# Editing a minibinder against a response regulator

The surface this minibinder covers is built around one helix, where a proline, an alanine, a phenylalanine and a leucine form a greasy strip. Polar side chains border it, and a neighboring loop adds a proline and a tryptophan, with charged residues just beyond. It belongs to our target, a response regulator from Anthocerotibacteraceae.

Target sequence: MQKKLIVDQILFVDDDPAQCFLIKHCLSKDYQVTTAANVAEALVILQQLRPALVITDIVMPQASGFELAKAIQASDHAGQFPIVFISGENSLANRINSYRSGGEYFMSKPWSREELLAMVASSLRRSRNSRPLAMA

Starting binder: MERSREEIRERLRRIFEKLKRSGDIDEAVEELIELFKEFSLKPSEEMLRSFVRAYMEYSKDGNDEEVFEALFEYLVQQQ

Co-folded model of the target and the binder:
Amino acid sequence: MQKKLIVDQILFVDDDPAQCFLIKHCLSKDYQVTTAANVAEALVILQQLRPALVITDIVMPQASGFELAKAIQASDHAGQFPIVFISGENSLANRINSYRSGGEYFMSKPWSREELLAMVASSLRRSRNSRPLAMA
Amino acid sequence: MERSREEIRERLRRIFEKLKRSGDIDEAVEELIELFKEFSLKPSEEMLRSFVRAYMEYSKDGNDEEVFEALFEYLVQQQ
């Protein structure tokens, strides 16, 4: 049991305050969750925090989750963690754009707690397995 | 304190059961505001409205219980 030494940090980006609280409610037993209400706030947080996973809503005021992913790709964070997109609109275009924007996975709203937990665990496991191991 | 939390939970369930039948978001938000006031809490109407909309959205797939529990936790944390 990993009680207090290493807890994966997740950044969740959504302008909907209930969604932010709901994500914290579901994930905080197992992960450290930080939330941002928009892309600008998320980018400020990323200057101070290196999360293991970013989950972002697609549609937000002023800038989309796709724009966040593009900004991450253009930064020192590029390739450092998976990005998962969440949307209330599960259109073919959104799914295609998610993968083209460097997203590892697309999850529809509404989601179940079981789906969320499975997606997070899977994304973190795949990220570990696909990154070069650090020189011991 | 346990009795108060159980009473709050039961009151929330009645509000959301009515919401499920009526679809009346504004009424549910008003009832939540009154509930928070009864327990001397100052809720954000924006936050409550967001929860009510999430509840209705997640009810379409039967995932509304997690939203209910999250709102209950939010209310308890306001004490």

The 79-residue binder meets this surface with its third and fourth helices. All structures and binding outcomes here are computed, not measured. Each trial edits the best design so far, called the baseline, and is compared with it.

## Trial 1: p.Tyr58Leu

The binder's Tyr58, on helix 3, hydrogen-bonds to the target's Gln19 and Trp111 and rests against Leu22 and Pro110. Computed for leucine here: much weaker binding. No reliable docking emerges, and the edit is dropped. Leucine lacks both the ring and the hydroxyl, and either loss could matter.

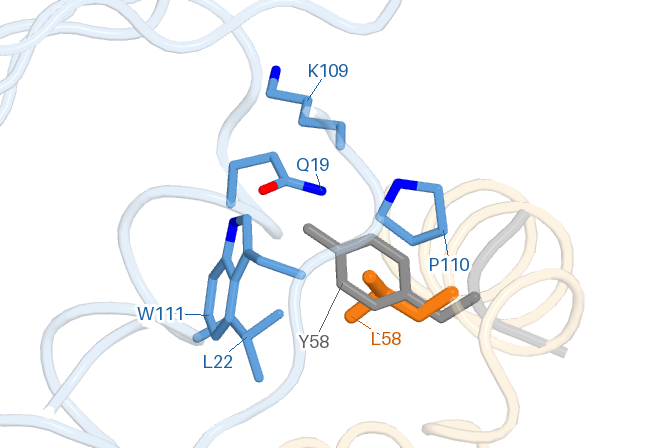
p.Tyr58Leu overlaid on the baseline pose, with the old side chain gray, the new one orange, and target residues including Gln19 and Trp111 blue. Only one of the repeated predictions is pictured each time, with dashes for its possible hydrogen bonds; only those that persist from model to model count as bonds in the text.

## Trial 2: p.Tyr58Phe + p.Ala70Met

Binder Tyr58 now loses only its hydroxyl, while Ala70, on helix 4 against target Leu22 and His25, grows into methionine. Predicted engagement fades sharply. The binder has no convincing placement, so neither edit stays. Lost hydrogen bonding, crowding at position 70, or both could be responsible.

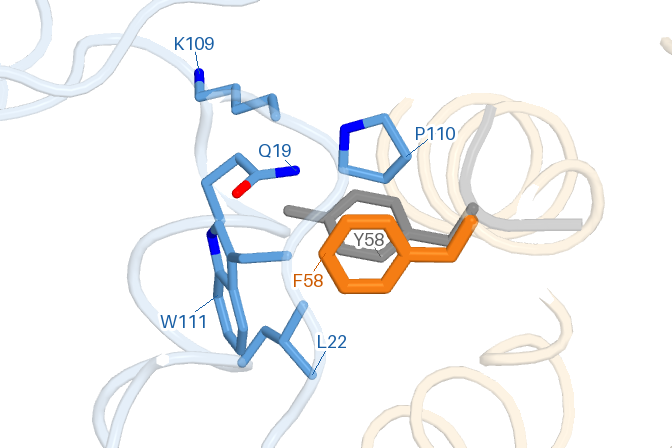
p.Tyr58Phe overlaid on the baseline pose near target Gln19, Leu22 and Trp111.

## Trial 3: p.Tyr58Val + p.Ala70Phe

The same two binder positions, both touching target Leu22, become valine and phenylalanine. The modelled complex is likely far looser than the baseline's. Its geometry is uncertain, and the pair is discarded. One edit may leave a gap while the other overfills a tight spot.

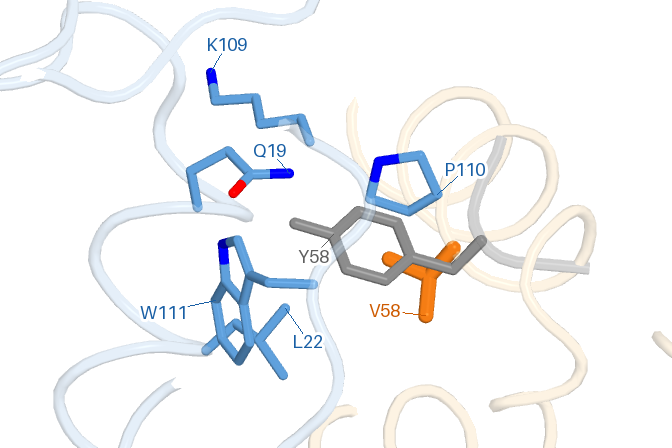
p.Tyr58Val overlaid on the baseline pose near target Leu22, Pro110 and Trp111.

## Trial 4: p.Glu73Lys

Binder Glu73, on helix 4, lies against target Phe21 and hydrogen-bonds to His25. Set against the baseline, the lysine variant's predicted binding is far worse. No dependable pose results, perhaps because lysine reverses the charge and cannot accept a hydrogen bond from histidine. Glutamate stays.

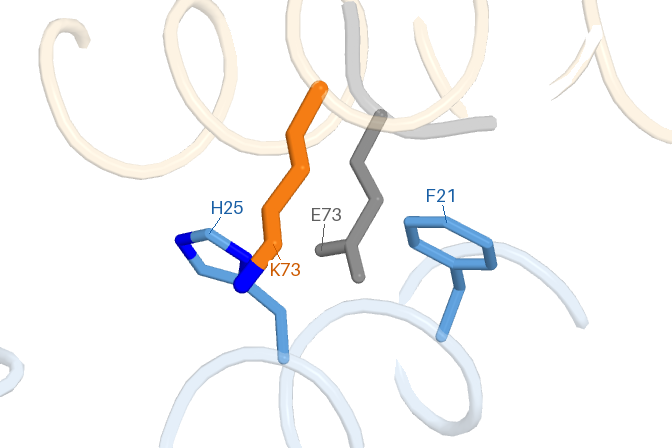
p.Glu73Lys beside target Phe21 and His25.

## Trial 5: p.Ala54Leu

Binder Ala54, on helix 3, only grazes target Gln19. In the prediction, leucine appears beneficial to binding. It reaches target Ala18, Gln19 and Leu22, and binder Met47 gains contact with Ala18. The larger side chain probably fills spare room over the greasy strip. The edit joins the baseline.

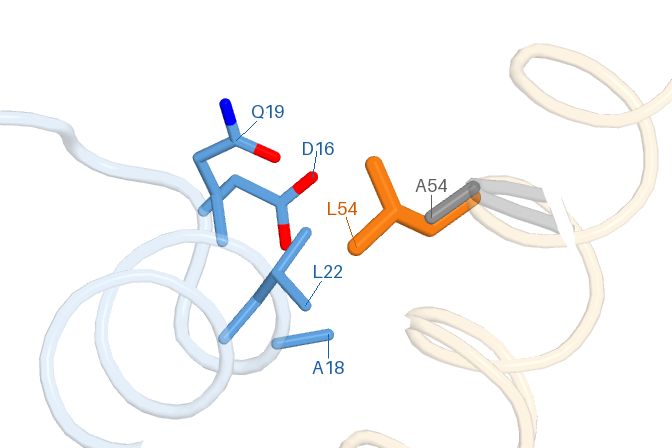
p.Ala54Leu with target Ala18, Gln19 and Leu22.

## Trial 6: p.Glu66Gln

Binder Glu66, on helix 4, touches target Leu22 and Cys26, hydrogen-bonds to His25 and forms a salt bridge with Arg113. Glutamine is computed to bind much more weakly. It trades those polar links for hydrogen bonds to the backbone of target Trp111 and Arg113. Since size hardly changes, losing the negative charge is the likely cost. The edit is dropped.

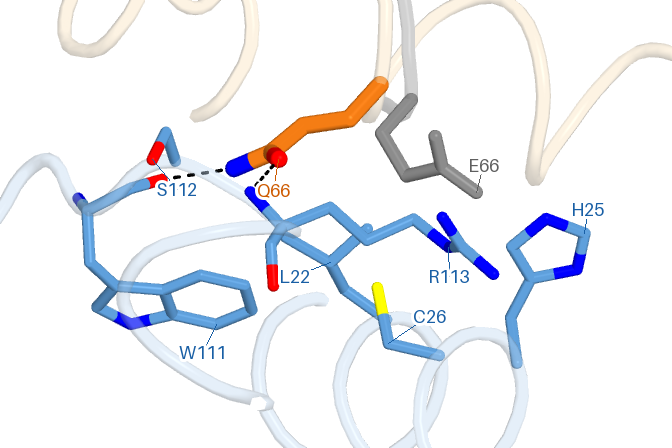
p.Glu66Gln with target His25, Trp111 and Arg113.

## Trial 7: p.Val29Phe + p.Asn63Lys

Binder Val29, on helix 2, has no consistent target contact, while Asn63, on helix 4, touches target Trp111 and Ser112. With both edits, modelled engagement likely intensifies. Lys63 keeps those neighbors, hydrogen-bonds to the backbone of target Pro110 and forms a salt bridge with Glu115. Phe29 still makes no lasting contact. Lysine offers the more visible explanation, but neither edit is tested alone. Both carry forward.

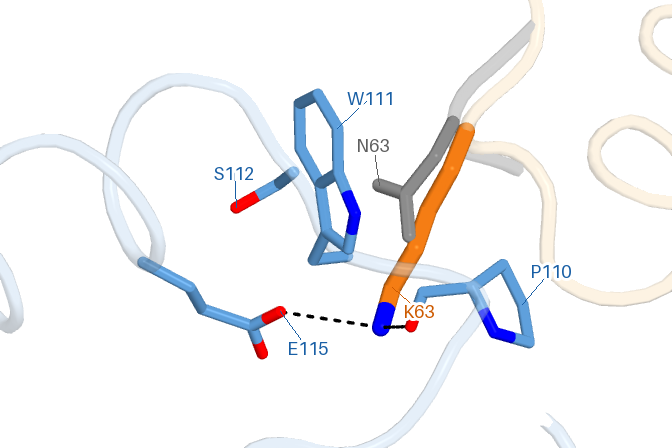
p.Asn63Lys with target Pro110, Trp111, Ser112 and Glu115.

## Trial 8: p.Glu73Ser + p.Tyr74Thr

Binder Glu73 and its helix 4 neighbor Tyr74 both cover target Phe21, and Glu73 also bonds to His25. With both shortened, the complex is predicted to be far looser. No clear binding arrangement remains, plausibly because the small polar replacements leave Phe21 exposed. The baseline holds.

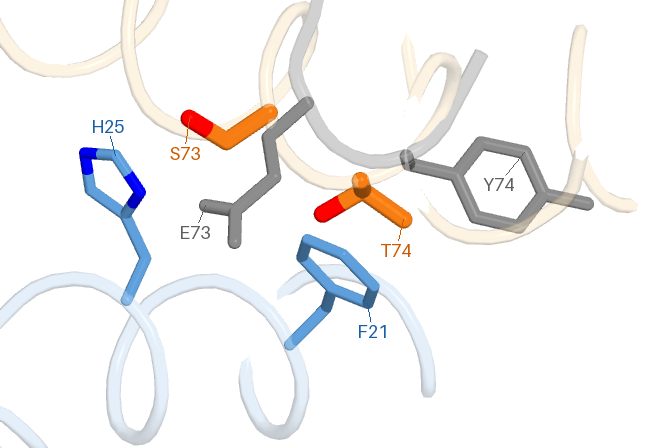
p.Glu73Ser + p.Tyr74Thr overlaid on the baseline pose beside target Phe21 and His25.

## Trial 9: p.Tyr74Leu

This time binder Tyr74, a partner of target Phe21, changes alone. Against the baseline, the variant's computed binding is judged far worse. It cannot be placed with confidence, suggesting that a hydrophobic side chain is not enough and tyrosine's ring or reach matters. Tyrosine stays.

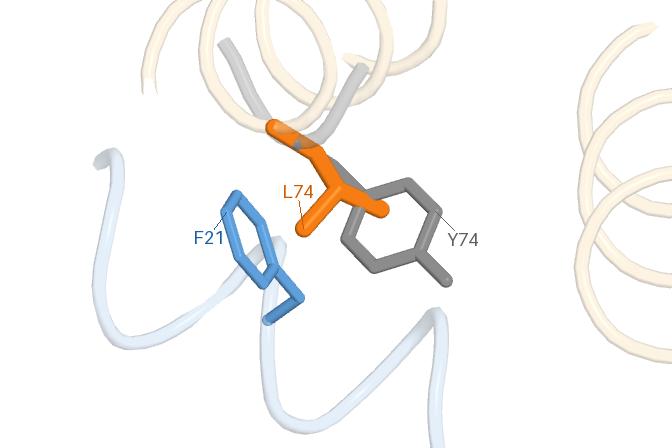
p.Tyr74Leu overlaid on the baseline pose beside target Phe21.

## Trial 10: p.Phe51Ile

Binder Phe51, on helix 3, sits against target Ala18 and Phe21. Isoleucine appears strongly detrimental to predicted binding. It touches the same residues, but binder Leu54 loses target Leu22, Met47 loses Ala18, and Tyr58 loses its hydrogen bond to Trp111. Helix 4 gains some contacts, so the branched side chain may shift how the binder sits. The edit is discarded.

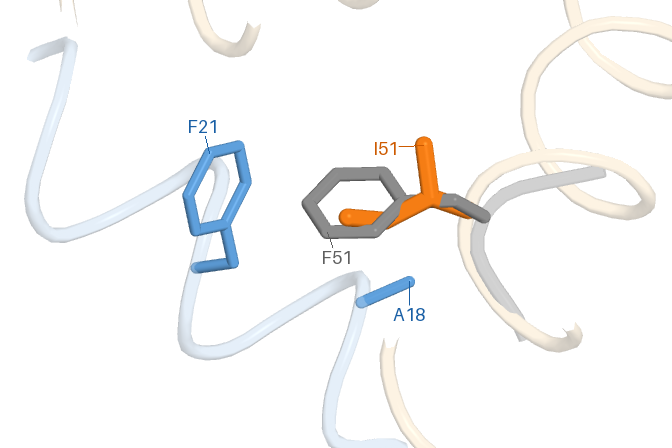
p.Phe51Ile with target Ala18 and Phe21.

## Trial 11: p.Met47Pro + p.Lys63Val

Binder Met47, on helix 3, covers target Pro17 and Ala18, while Lys63 links to target Pro110 and Glu115. Computed for this pair: much weaker binding. No trustworthy pose appears. Proline may disturb the helix, and valine cannot make lysine's polar links, but their effects cannot be separated. Neither is kept.

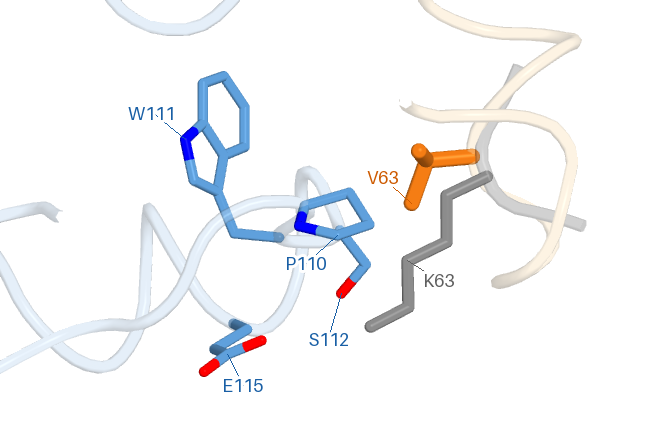
p.Lys63Val with target Pro110, Trp111, Ser112 and Glu115.

## Trial 12: p.Glu66Asp

Binder Glu66, which bonds to target His25 and Arg113, becomes one carbon shorter while keeping its charge. Engagement is predicted to intensify. Asp66 touches target Cys26 and Arg113 and hydrogen-bonds to the Arg113 backbone. The salt bridge and the His25 bond are gone, as is binder Lys63's contact with target Ser112.

Glutamine also reaches that backbone, so this bond alone cannot explain the gain. A short, negatively charged side chain may simply suit the site best. Asp66 enters the baseline.

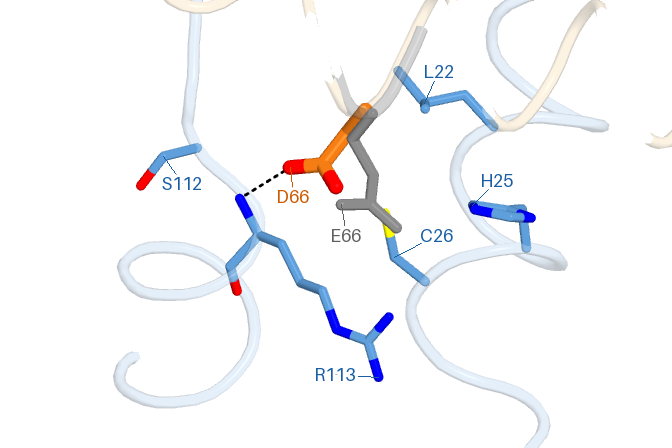
p.Glu66Asp with target His25, Cys26 and Arg113.

## Trial 13: p.Ile25Glu + p.Tyr58Trp

Binder Ile25, on helix 2, makes no regular target contact, while Tyr58 still bonds to target Gln19 and Trp111. The edited complex is expected to be looser than the baseline's. Trp58 lies against target Leu22, Lys109, Pro110 and Trp111 without tyrosine's hydrogen bonds, and nearby packing shifts. That may explain the decline, though a charge at position 25 could also unsettle the binder's fold. Both edits are dropped.

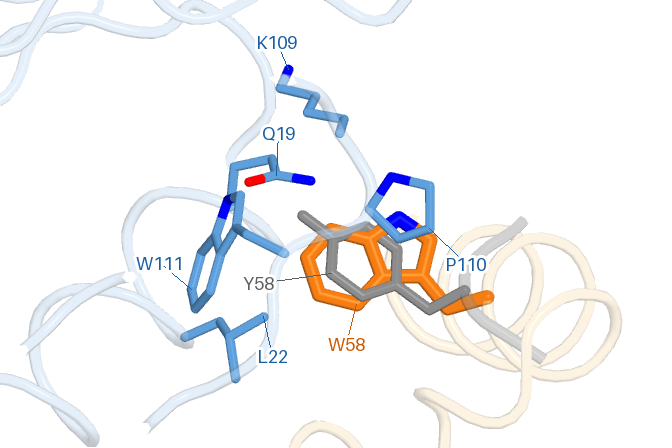
p.Tyr58Trp with target Gln19, Lys109, Pro110 and Trp111.

## Trial 14: p.Ser50Ala

Binder Ser50, on helix 3, nestles against target Pro17 and Ala18. Compared with the baseline, the alanine variant's predicted binding is worse. Alanine only brushes target Asp16, Pro17 and Ala18, so the hydroxyl probably helps close the gap. Serine stays.

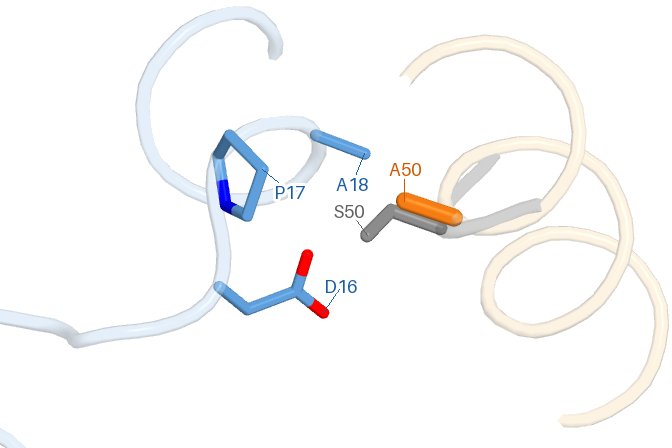
p.Ser50Ala with target Asp16, Pro17 and Ala18.

## Trial 15: p.Phe51His + p.Val67Gly

Binder Phe51 meets target Ala18 and Phe21, and Val67, on helix 4, meets target Leu22. In the model, this pair appears highly detrimental to binding. The docking is unresolved, and the baseline stands. Histidine brings polarity to a greasy patch, while glycine removes packing and can weaken a helix, so either could contribute.

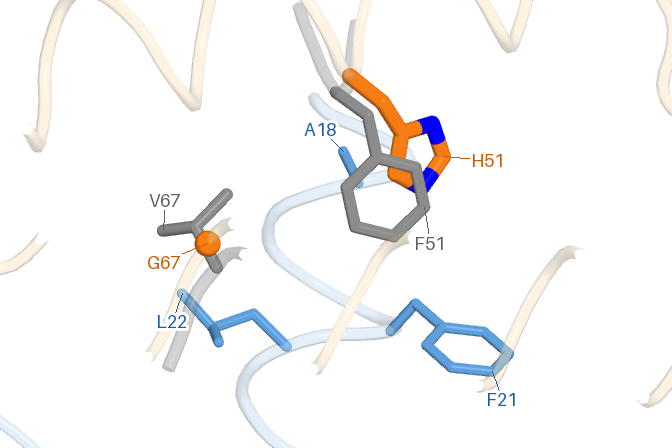
p.Phe51His + p.Val67Gly overlaid on the baseline pose near target Ala18, Phe21 and Leu22.

## Trial 16: p.Tyr58Asp + p.Asp66Glu

Binder Tyr58, bonded to target Gln19 and Trp111, becomes aspartate, while Asp66, beside target Cys26 and Arg113, reverts to glutamate. The computed result is much weaker binding. No credible pose is found, and neither edit stays. The reversal undoes an earlier gain, and a short acid is probably a poor substitute for tyrosine's ring.

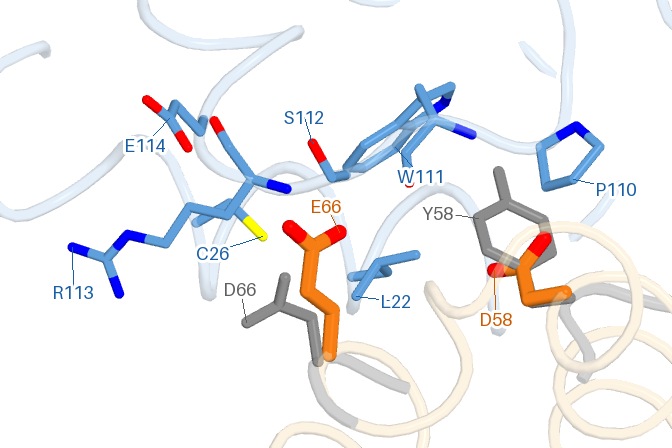
p.Tyr58Asp + p.Asp66Glu overlaid on the baseline pose near target Leu22, Trp111 and Arg113.

## Trial 17: p.Glu73Trp

Binder Glu73, touching target Phe21 and bonded to His25, becomes tryptophan. Modelled engagement likely fades. Trp73 leans on His25 without the hydrogen bond or the Phe21 contact, while binder Asp66 loses target Cys26 and Val67 loses target Leu22. The bulky ring may nudge helix 4 out of place. Glutamate stays.

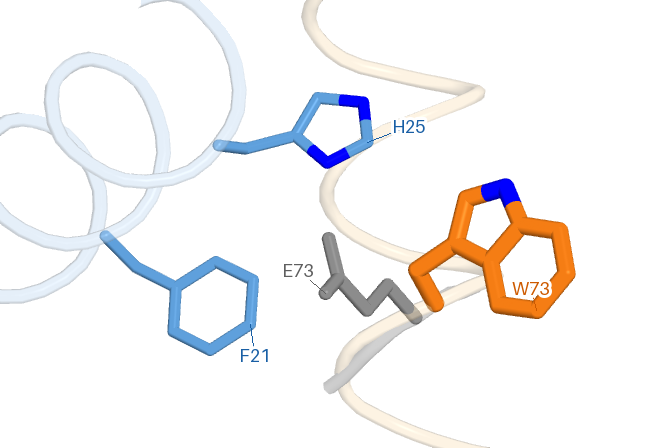
p.Glu73Trp beside target Phe21 and His25.

## The final design: p.Val29Phe + p.Ala54Leu + p.Asn63Lys + p.Glu66Asp

The best design is the baseline from trial 12. Its predicted binding is far better than the starting binder's, and its interface is modelled with confidence.

Final sequence: MERSREEIRERLRRIFEKLKRSGDIDEAFEELIELFKEFSLKPSEEMLRSFVRLYMEYSKDGKDEDVFEALFEYLVQQQ

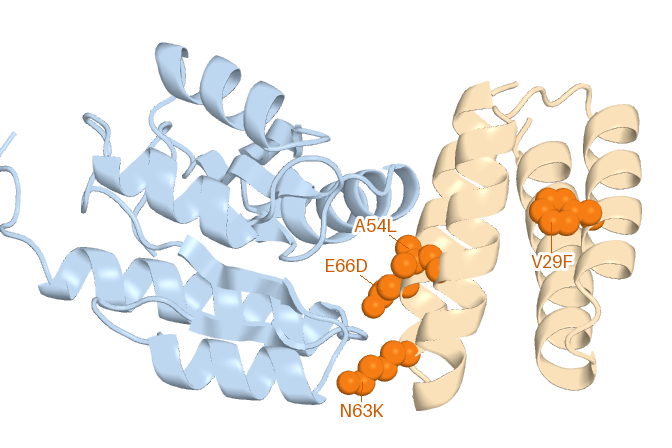
The final complex, with the target pale blue, the binder pale orange and the side chains that differ from the start as orange spheres.

## What this target wants

The predictions favor close hydrophobic cover over the target's Ala18, Phe21 and Leu22, with leucine at binder position 54 and aromatic rings at 51 and 74. Binder Met47, Val67 and Ala70 also line the greasy strip, but they change only in paired edits, so their individual needs remain uncertain, as does the contribution of Phe29.

Around the strip, the models prefer specific polar partners. Binder Tyr58 bonds to target Gln19 and Trp111, Glu73 to target His25, and Asp66 to the target's Arg113 backbone, while Ser50 fits against target Pro17 and Ala18. Binder Lys63, reaching target Glu115, probably helps too.

The predictions argue against swapping the interface rings for branched aliphatic side chains, neutralizing position 66, trimming Ser50 to alanine, or putting a positive charge or bulky ring at 73. Every variant that replaces Tyr58 also fares worse, although only leucine is tested there alone.